The binder covers a surface of the GIY-YIG catalytic domain protein from Kingella that is made up of a strand, neighboring helices and the loops between them. It is a 64-residue minibinder that meets this surface with its second and third helices. Nothing here is measured in a laboratory: structures and outcomes alike are computed.

Target sequence: MWCVYLIWCANNSLYCGITNHVARRWRAHSLGKAARYTKMHRAMEMRVVACCLTRSEASQLEHALKQKTRTEKLAIWNSAKVQAAFVE

Starting binder sequence: MEEFIKKFNFLSPSQQKTVLNWMRYVAEKSGLSEEDFLSIFKLNVELFYPVAKKRLEKKKKKQQ

The predicted pose of the binder on its target:
């Protein structure tokens, strides 16, 4: 079961990724051991934006999310607060 | 609301099932308000909608 997530970084950028294990992936990002980008810019908070996905669906949504403007990503980030509480 | 239902109906059957499975999962885990459930539904439909539109646009272009 795959999820798409956003990470708020210390440089105020939003990093997009996918995972089939949310808690493990967040731990890796928070320790700077998941991606060079979040190591360099420090992961501050993760929010799951979509879940219950196939791997293919997660990849498609990740691609679409990466192409969105910052304003669009911020709207998604703010909206994701509700459902993020249910995926720990 | 009619707007979001139209977008949901545009999704593939697979995408529709995925959105509904997530809504069912969330409903089983907690006592969310109707407002919160609708918020989650709308967000997930909005995430899939551009993907579904892009696939249709690619098919039209390829068929020209």
């Amino acid at each position: 079961m795959w999820c798409v997530y956003l990470i708020w970084c210390a440089n105020n950028s939003l990093y997009c990724g996918i995972t089939n294990h949310v808690a493990r992936r967040w731990r890796a990002h928070s320790l700077g051991k998941a991606a060079r980008y979040t190591k360099m810019h420090r992961a501050m908070e993760m929010r799951v934006v979509a879940c219950c996905l196939t791997r293919s669906e997660a990849s498609q949504l990740e691609h679409a999310l990466k192409q969105k403007t910052r304003t669009e990503k911020l709207a998604i980030w703010n909206s994701a607060k509700v459902q993020a509480a249910f995926v720990e | 609301m009619e707007e979001f239902i139209k977008k949901f109906n545009f999704l593939s059957p697979s995408q529709q099932k995925t959105v509904l499975n997530w809504m069912r999962y969330v409903a089983e885990k907690s006592g969310l308000s109707e407002e919160d459930f609708l918020s989650i539904f709308k967000l997930n439909v909005e995430l899939f909608y551009p993907v579904a539109k892009k696939r249709l646009e690619k098919k039209k272009k390829k068929q020209q």

Each candidate is built on the baseline, the best design up to that point, and compared with it. Its changes are kept only if it becomes the new baseline. Residues belong to the binder unless marked as the target's.

Leu47Glu with Arg55Leu is predicted to strongly disfavor binding. Leu47 rests against target Val49 and Arg55 grazes target Gln60, but the candidate cannot be placed reliably. A carboxylate beside a nonpolar strand residue is a plausible cause, though the two changes are not separated.

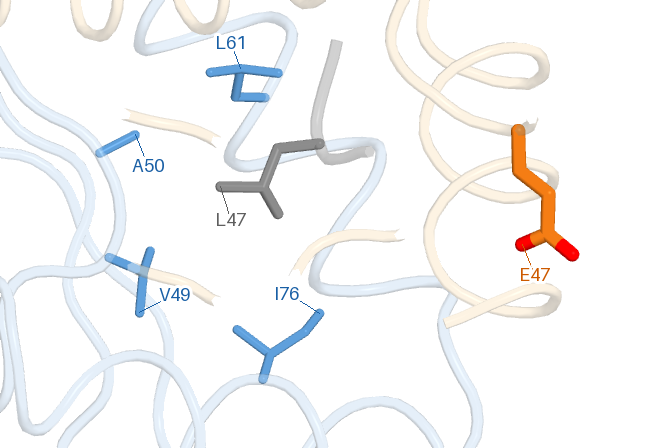
Leu47Glu overlaid on the earlier pose near target Val49, Leu61 and Ile76, with the old side chain gray, the new one orange and target residues blue. Here and below, any dashes link polar atoms that lie close in one sampled model; the text follows the consensus of the predictions, so the two can differ.

Ser39Asp and Arg55Gln are introduced next, and the predicted outcome is an improvement, making this the baseline. Ser39 has no lasting contact, whereas Asp39 lightly meets target Ser79 and Lys81, whose positive charge may suit it. Gln55 still grazes target Gln60. Elsewhere, Trp22 trades its hydrogen bond to target Gln83 for one to the backbone of target Val49, while Val26 and Leu32 loosen from target Phe86.

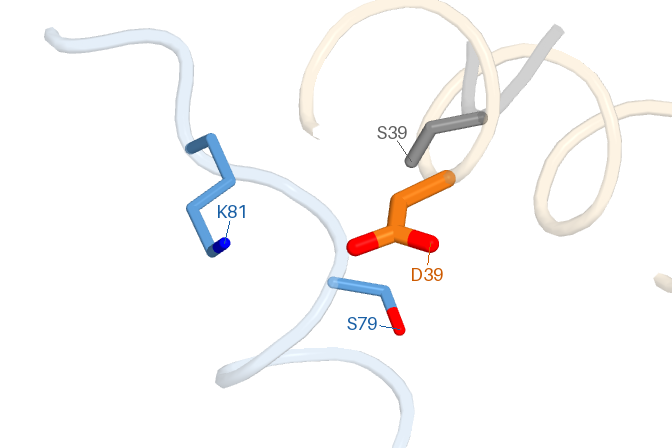
Ser39Asp beside target Ser79 and Lys81.

Val26Asp, Leu47Ile and Gln55Asn are predicted to make a much looser binder. No dependable pose emerges. Val26 lies close to target Val82, an unpromising neighbor for a charge, and Leu47 skims target Val49, Leu61, Lys68 and Ile76, where a differently branched side chain may fit poorly.

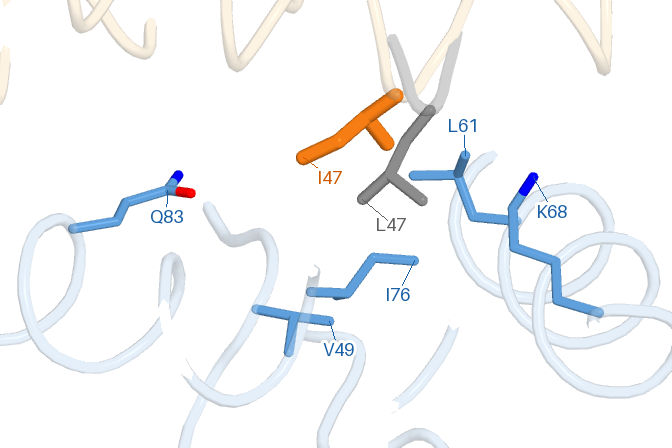
Leu47Ile with target Val49, Leu61, Lys68 and Ile76.

Tyr25Trp with Leu32Val is expected to lower affinity sharply. Tyr25 touches target Met1 and Val87 and hydrogen-bonds to the backbone of target Glu88. Trp25 keeps only Val87 among these and joins Val32, in the loop after helix 2, against target Phe86. Trp22 loses its bond to the target strand, suggesting that the helix settles less favorably.

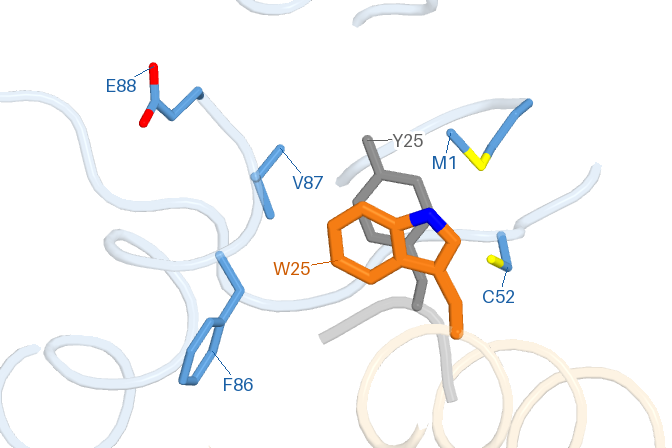
Tyr25Trp with target Met1, Phe86, Val87 and Glu88.

With Trp22Ile and Gln55Thr, the binder is predicted to rank far below the baseline. Trp22 spreads across target Val48, Ala50, Cys51, Cys52, Val82 and Val87, while Ile22 reaches only target Cys51 and has no side-chain donor for the backbone hydrogen bond. Thr55 also drops the faint contact with target Gln60, but the missing indole is the likelier cause.

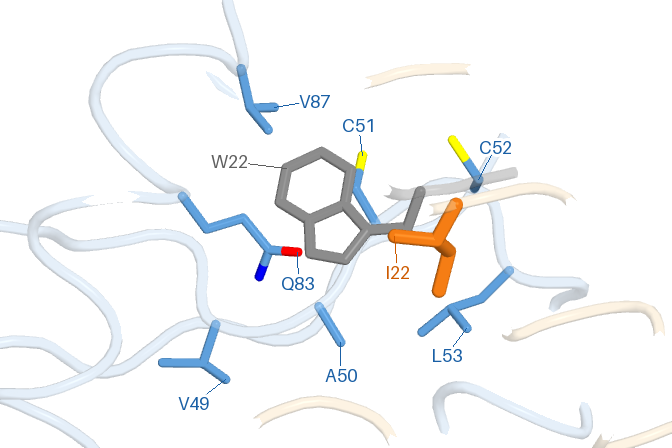
Trp22Ile with target Val49, Ala50, Cys51 and Cys52.

Thr18Ser, Asp39Gly and Leu47Asp together are predicted to weigh heavily against binding, and the complex is left uncertain. Thr18, in helix 2, touches target Leu53 and hydrogen-bonds to target Glu57; serine retains the hydroxyl but lacks the methyl. Glycine may weaken helix 3, and Asp47 brings charge to largely nonpolar surroundings.

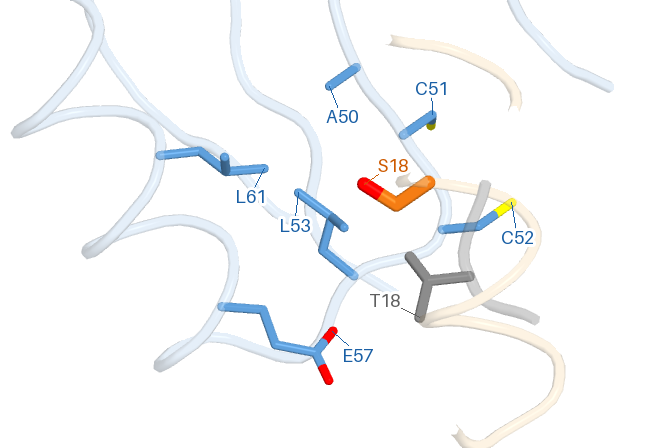
Thr18Ser near target Leu53 and Glu57.

The binder next receives Tyr25Ala, Leu47Glu and Phe48Val, and the computed result is a steep decline. No trustworthy arrangement is found. Besides charging position 47, this removes two rings: Tyr25, near the target's chain ends, and Phe48, which covers target Leu53, Glu57 and Leu61. Lost nonpolar burial probably contributes.

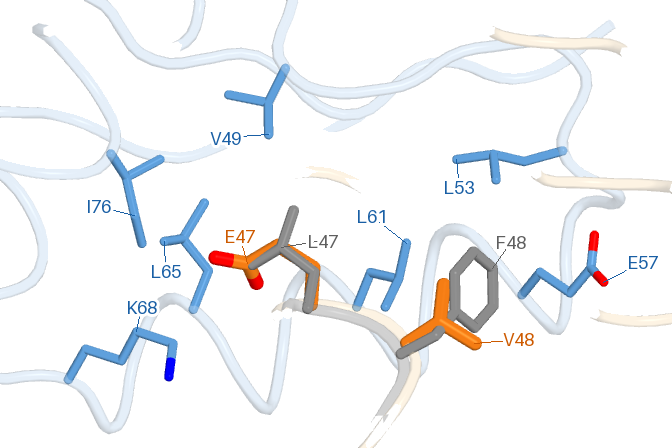
Leu47Glu and Phe48Val overlaid on the earlier pose near target Val49, Leu53, Glu57 and Leu61.

Trp22Ile, Leu47Ala and Phe48Leu leave the modelled binder far looser than the baseline. Its position on the target is unresolved. All three residues stay hydrophobic but shrink, which suggests that the target's strand and adjoining helix need side chains large enough to cover them.

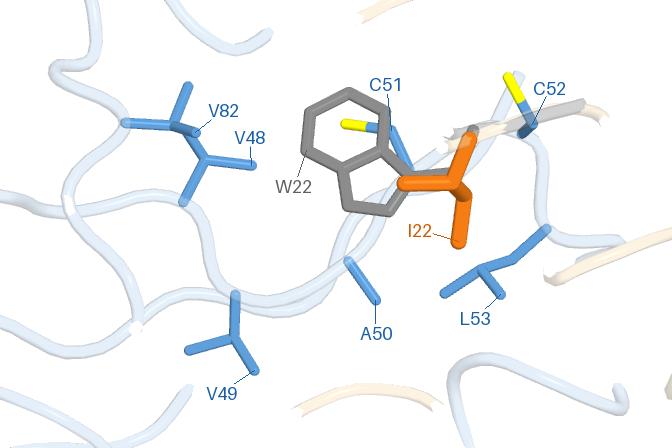
Trp22Ile overlaid on the earlier pose near target Val48, Val49, Cys51 and Cys52.

Tyr25Phe with Phe48Tyr is expected to leave affinity about intact. Phe25 keeps target Val87 but gives up target Met1 and the bond to target Glu88. Tyr48 stays on target Leu61 and exchanges close contact with target Leu53 for a hydrogen bond to target Glu57. Either both hydroxyls matter little or their effects cancel.

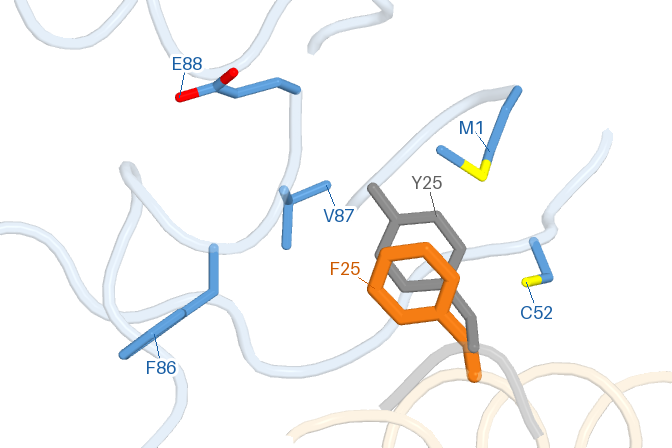
Tyr25Phe with target Met1, Val87 and Glu88.

Carrying Thr18Lys and Asn44Phe, the binder likely ranks well below the baseline, and the prediction yields no reliable complex. Thr18 bonds to target Glu57, a charge that lysine could complement. Asn44, in helix 3, bonds to the backbone of target Val49, which a phenyl ring cannot do, so that change is the more suspect.

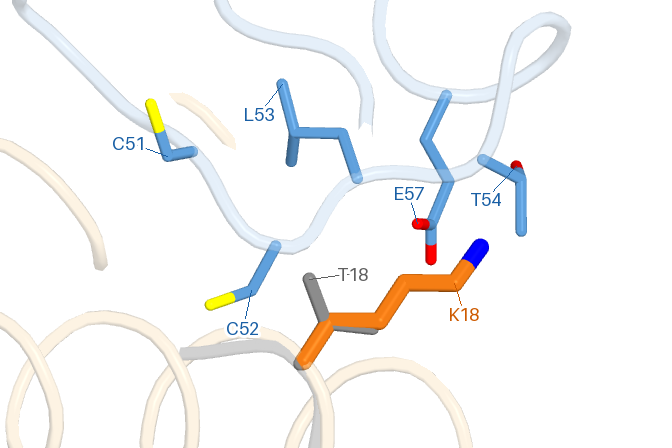
Thr18Lys overlaid on the earlier pose near target Leu53 and Glu57.

Asp39Glu with Phe48Glu strongly disfavors binding in the prediction. The docking is uncertain. The first change merely lengthens an acid near target Ser79 and Lys81. The second replaces a ring on target Leu53 and Leu61 with a negative charge beside target Glu57, so repulsion and lost burial are both plausible.

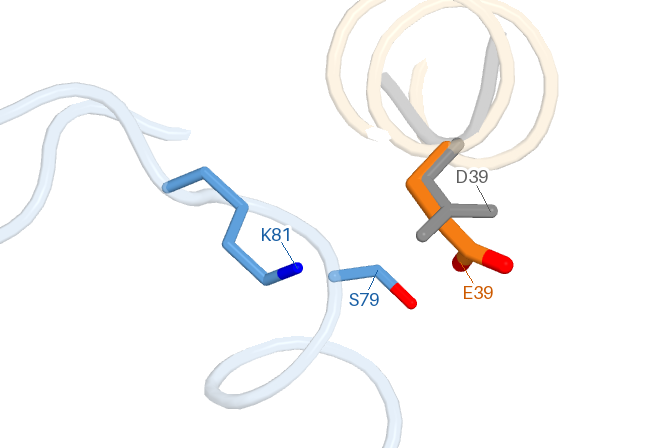
Asp39Glu overlaid on the earlier pose near target Ser79 and Lys81.

Phe48Trp and Pro50Ile follow, with a predicted improvement, and both enter the baseline. Trp48 lies against target Glu57 and Leu61, though no longer against target Leu53. Ile50 brushes target Ala64 and Lys68, where proline makes no regular contact, and Gln55 gains a hydrogen bond to target Gln60. The larger ring may help, as may a more regular helix 3 without proline.

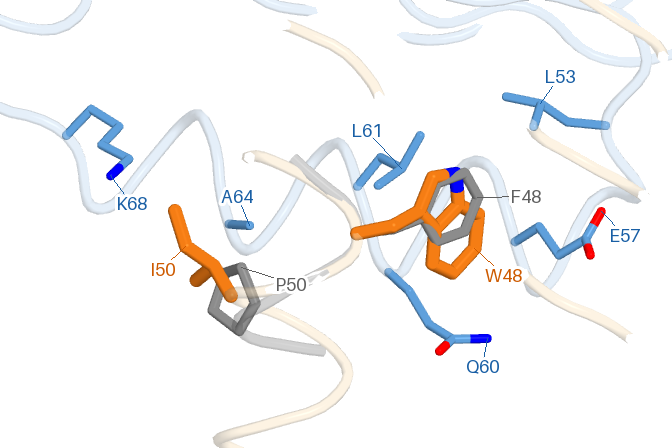
Phe48Trp and Pro50Ile with target Glu57, Leu61, Ala64 and Lys68.

Ile40Arg with Trp48Pro is predicted to give much weaker binding. No convincing pose remains. Ile40 sits near target Ser79, Lys81 and Val82, where arginine would bring like charges together. Proline removes the ring from target Glu57 and Leu61 and probably distorts the helix.

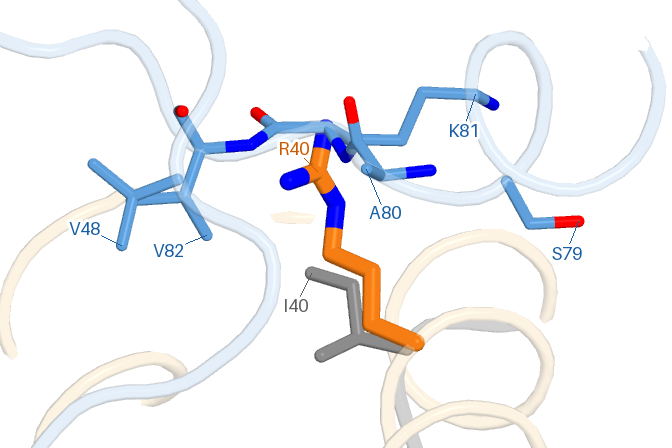
Ile40Arg overlaid on the earlier pose near target Ser79, Lys81 and Val82.

Leu11Ile, Val26Leu and Glu46Asp are expected to raise affinity, and all three are carried forward. Positions 11 and 46 have no persistent target contact before or after. Val26 only grazes target Val82, whereas the longer Leu26 settles against it. That better nonpolar fit is the most visible explanation, although it is not isolated.

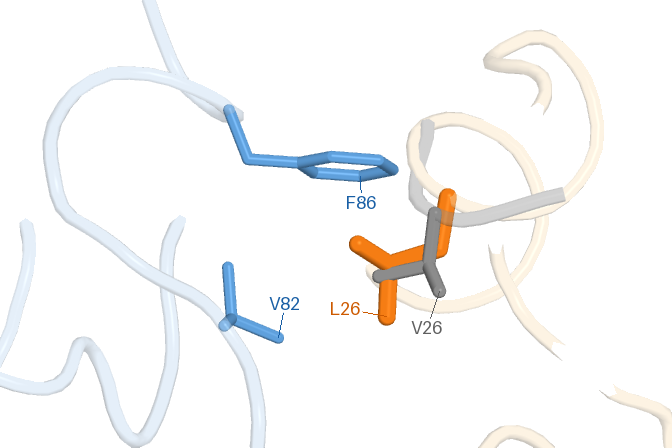
Val26Leu beside target Val82 and Phe86.

With Ser12Thr, Thr18Lys and Lys62Leu, the binder is predicted to rank alongside the baseline. Positions 12 and 62 remain clear of the target. Lys18 replaces the hydrogen bond to target Glu57 with a salt bridge and reaches target Leu53, while Lys29 pairs with target Glu88. Lysine thus appears tolerated at position 18, though the new ion pairs bring no evident net gain.

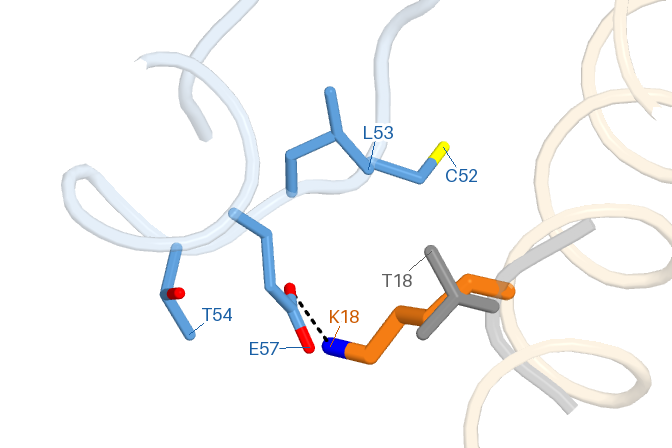
Thr18Lys with target Leu53 and Glu57.

Thr18Lys paired with Leu43Val is predicted to disfavor binding. Lys18 forms the same salt bridge with target Glu57. Leu43 spans target Val49, Ile76 and Ala80, but the shorter Val43 holds only target Ile76. Since the previous candidate accommodates Lys18, the underfilled patch at position 43 is the probable cause.

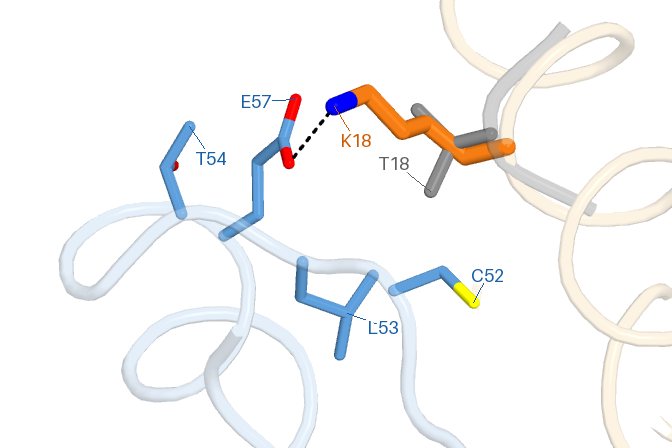
Thr18Lys beside target Cys52, Leu53, Thr54 and Glu57.

Leu32Lys and Leu43Gln are then made, and the modelled outcome is a decline. Lys32 loses leucine's slight contact with target Lys81, and Asp36 loses its salt bridge to that residue. Gln43, like valine, retains only target Ile76, suggesting that this patch needs nonpolar character as well as reach.

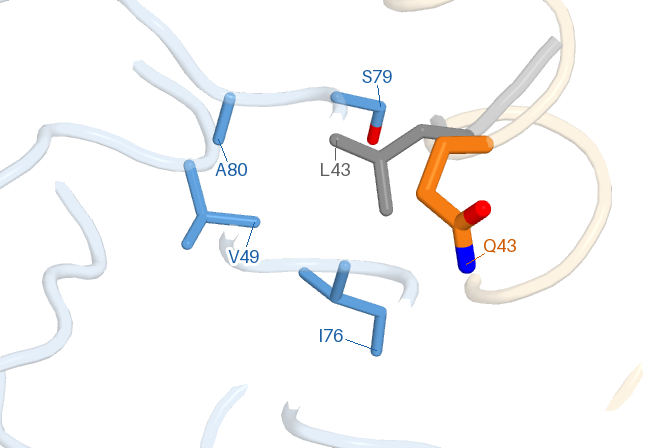
Leu43Gln with target Val49, Ile76 and Ala80.

Leu32Ile, Leu47Thr and Lys54Phe are predicted to produce a far looser binder, for which no pose is well supported. The original residues make only glancing contacts: Leu32 with target Lys81, Leu47 with target Val49, Leu61, Lys68 and Ile76, and Lys54 with target His63 and Gln67. These hardly explain so large a loss, although replacing Leu47 again accompanies it.

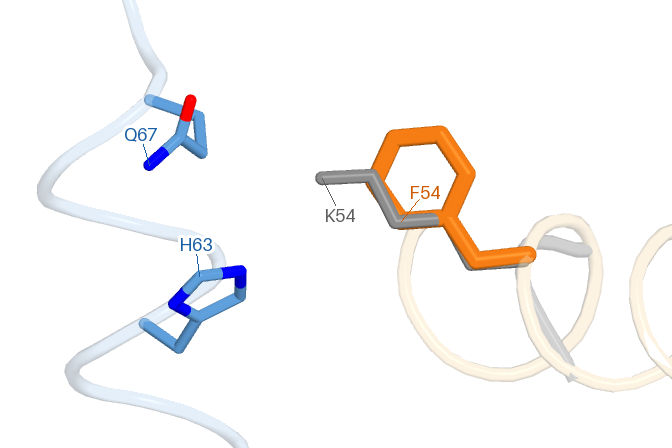
Lys54Phe overlaid on the earlier pose near target His63 and Gln67.

Ser30Gly, Ile50Tyr and Val51Ser are expected to leave affinity essentially unchanged. Gly30, in the loop, newly brushes target Phe86. Tyr50 lies along target Ala64, Gln67 and Lys68 and hydrogen-bonds to target Gln67. However, Ser51 meets target Gln60 more lightly than valine does, and Leu43 slips from target Val49 and Ile76, so gains and losses may balance.

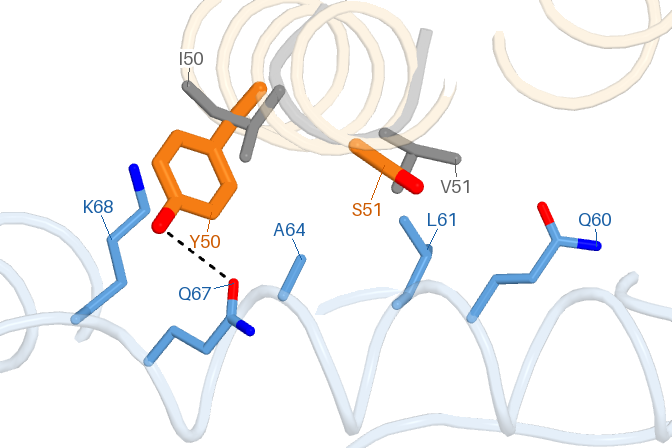
Ile50Tyr and Val51Ser with target Gln60, Ala64, Gln67 and Lys68.

The best design overall carries Leu11Ile, Val26Leu, Ser39Asp, Glu46Asp, Phe48Trp, Pro50Ile and Arg55Gln. It is predicted to bind far better than the starting design, with a confidently modelled interface.

Final binder sequence: MEEFIKKFNFISPSQQKTVLNWMRYLAEKSGLSEEDFLDIFKLNVDLWYIVAKKQLEKKKKKQQ

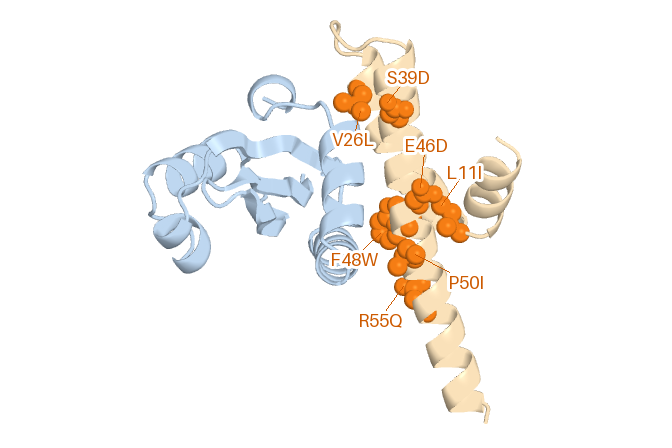
The whole final complex, with the target pale blue, the binder pale orange and side chains that differ from the start as orange spheres.

The predictions favor two aromatic anchors: Trp22, covering target Val48 to Cys52, and a ring at position 48 against target Glu57 and Leu61, with tryptophan in the best design and phenylalanine or tyrosine also accommodated. Trp22 and Asn44 both hydrogen-bond to the backbone of target Val49. Around them, the favored side chains are Leu43 across target Val49, Ile76 and Ala80, Leu26 and Ile40 on target Val82, and tyrosine or phenylalanine at position 25 on target Val87. Leu47 seems worth keeping despite its light contacts, since every candidate replacing it fares much worse, though always with other changes present.

At the polar margins, the predictions favor threonine or lysine at position 18 for target Glu57, acids at 36 and 39 near target Lys81, and Gln55 beside Val51 at target Gln60. They argue against shrinking the anchors or Leu43, placing charged or polar groups on the nonpolar patches, and putting proline in the contact face of helix 3.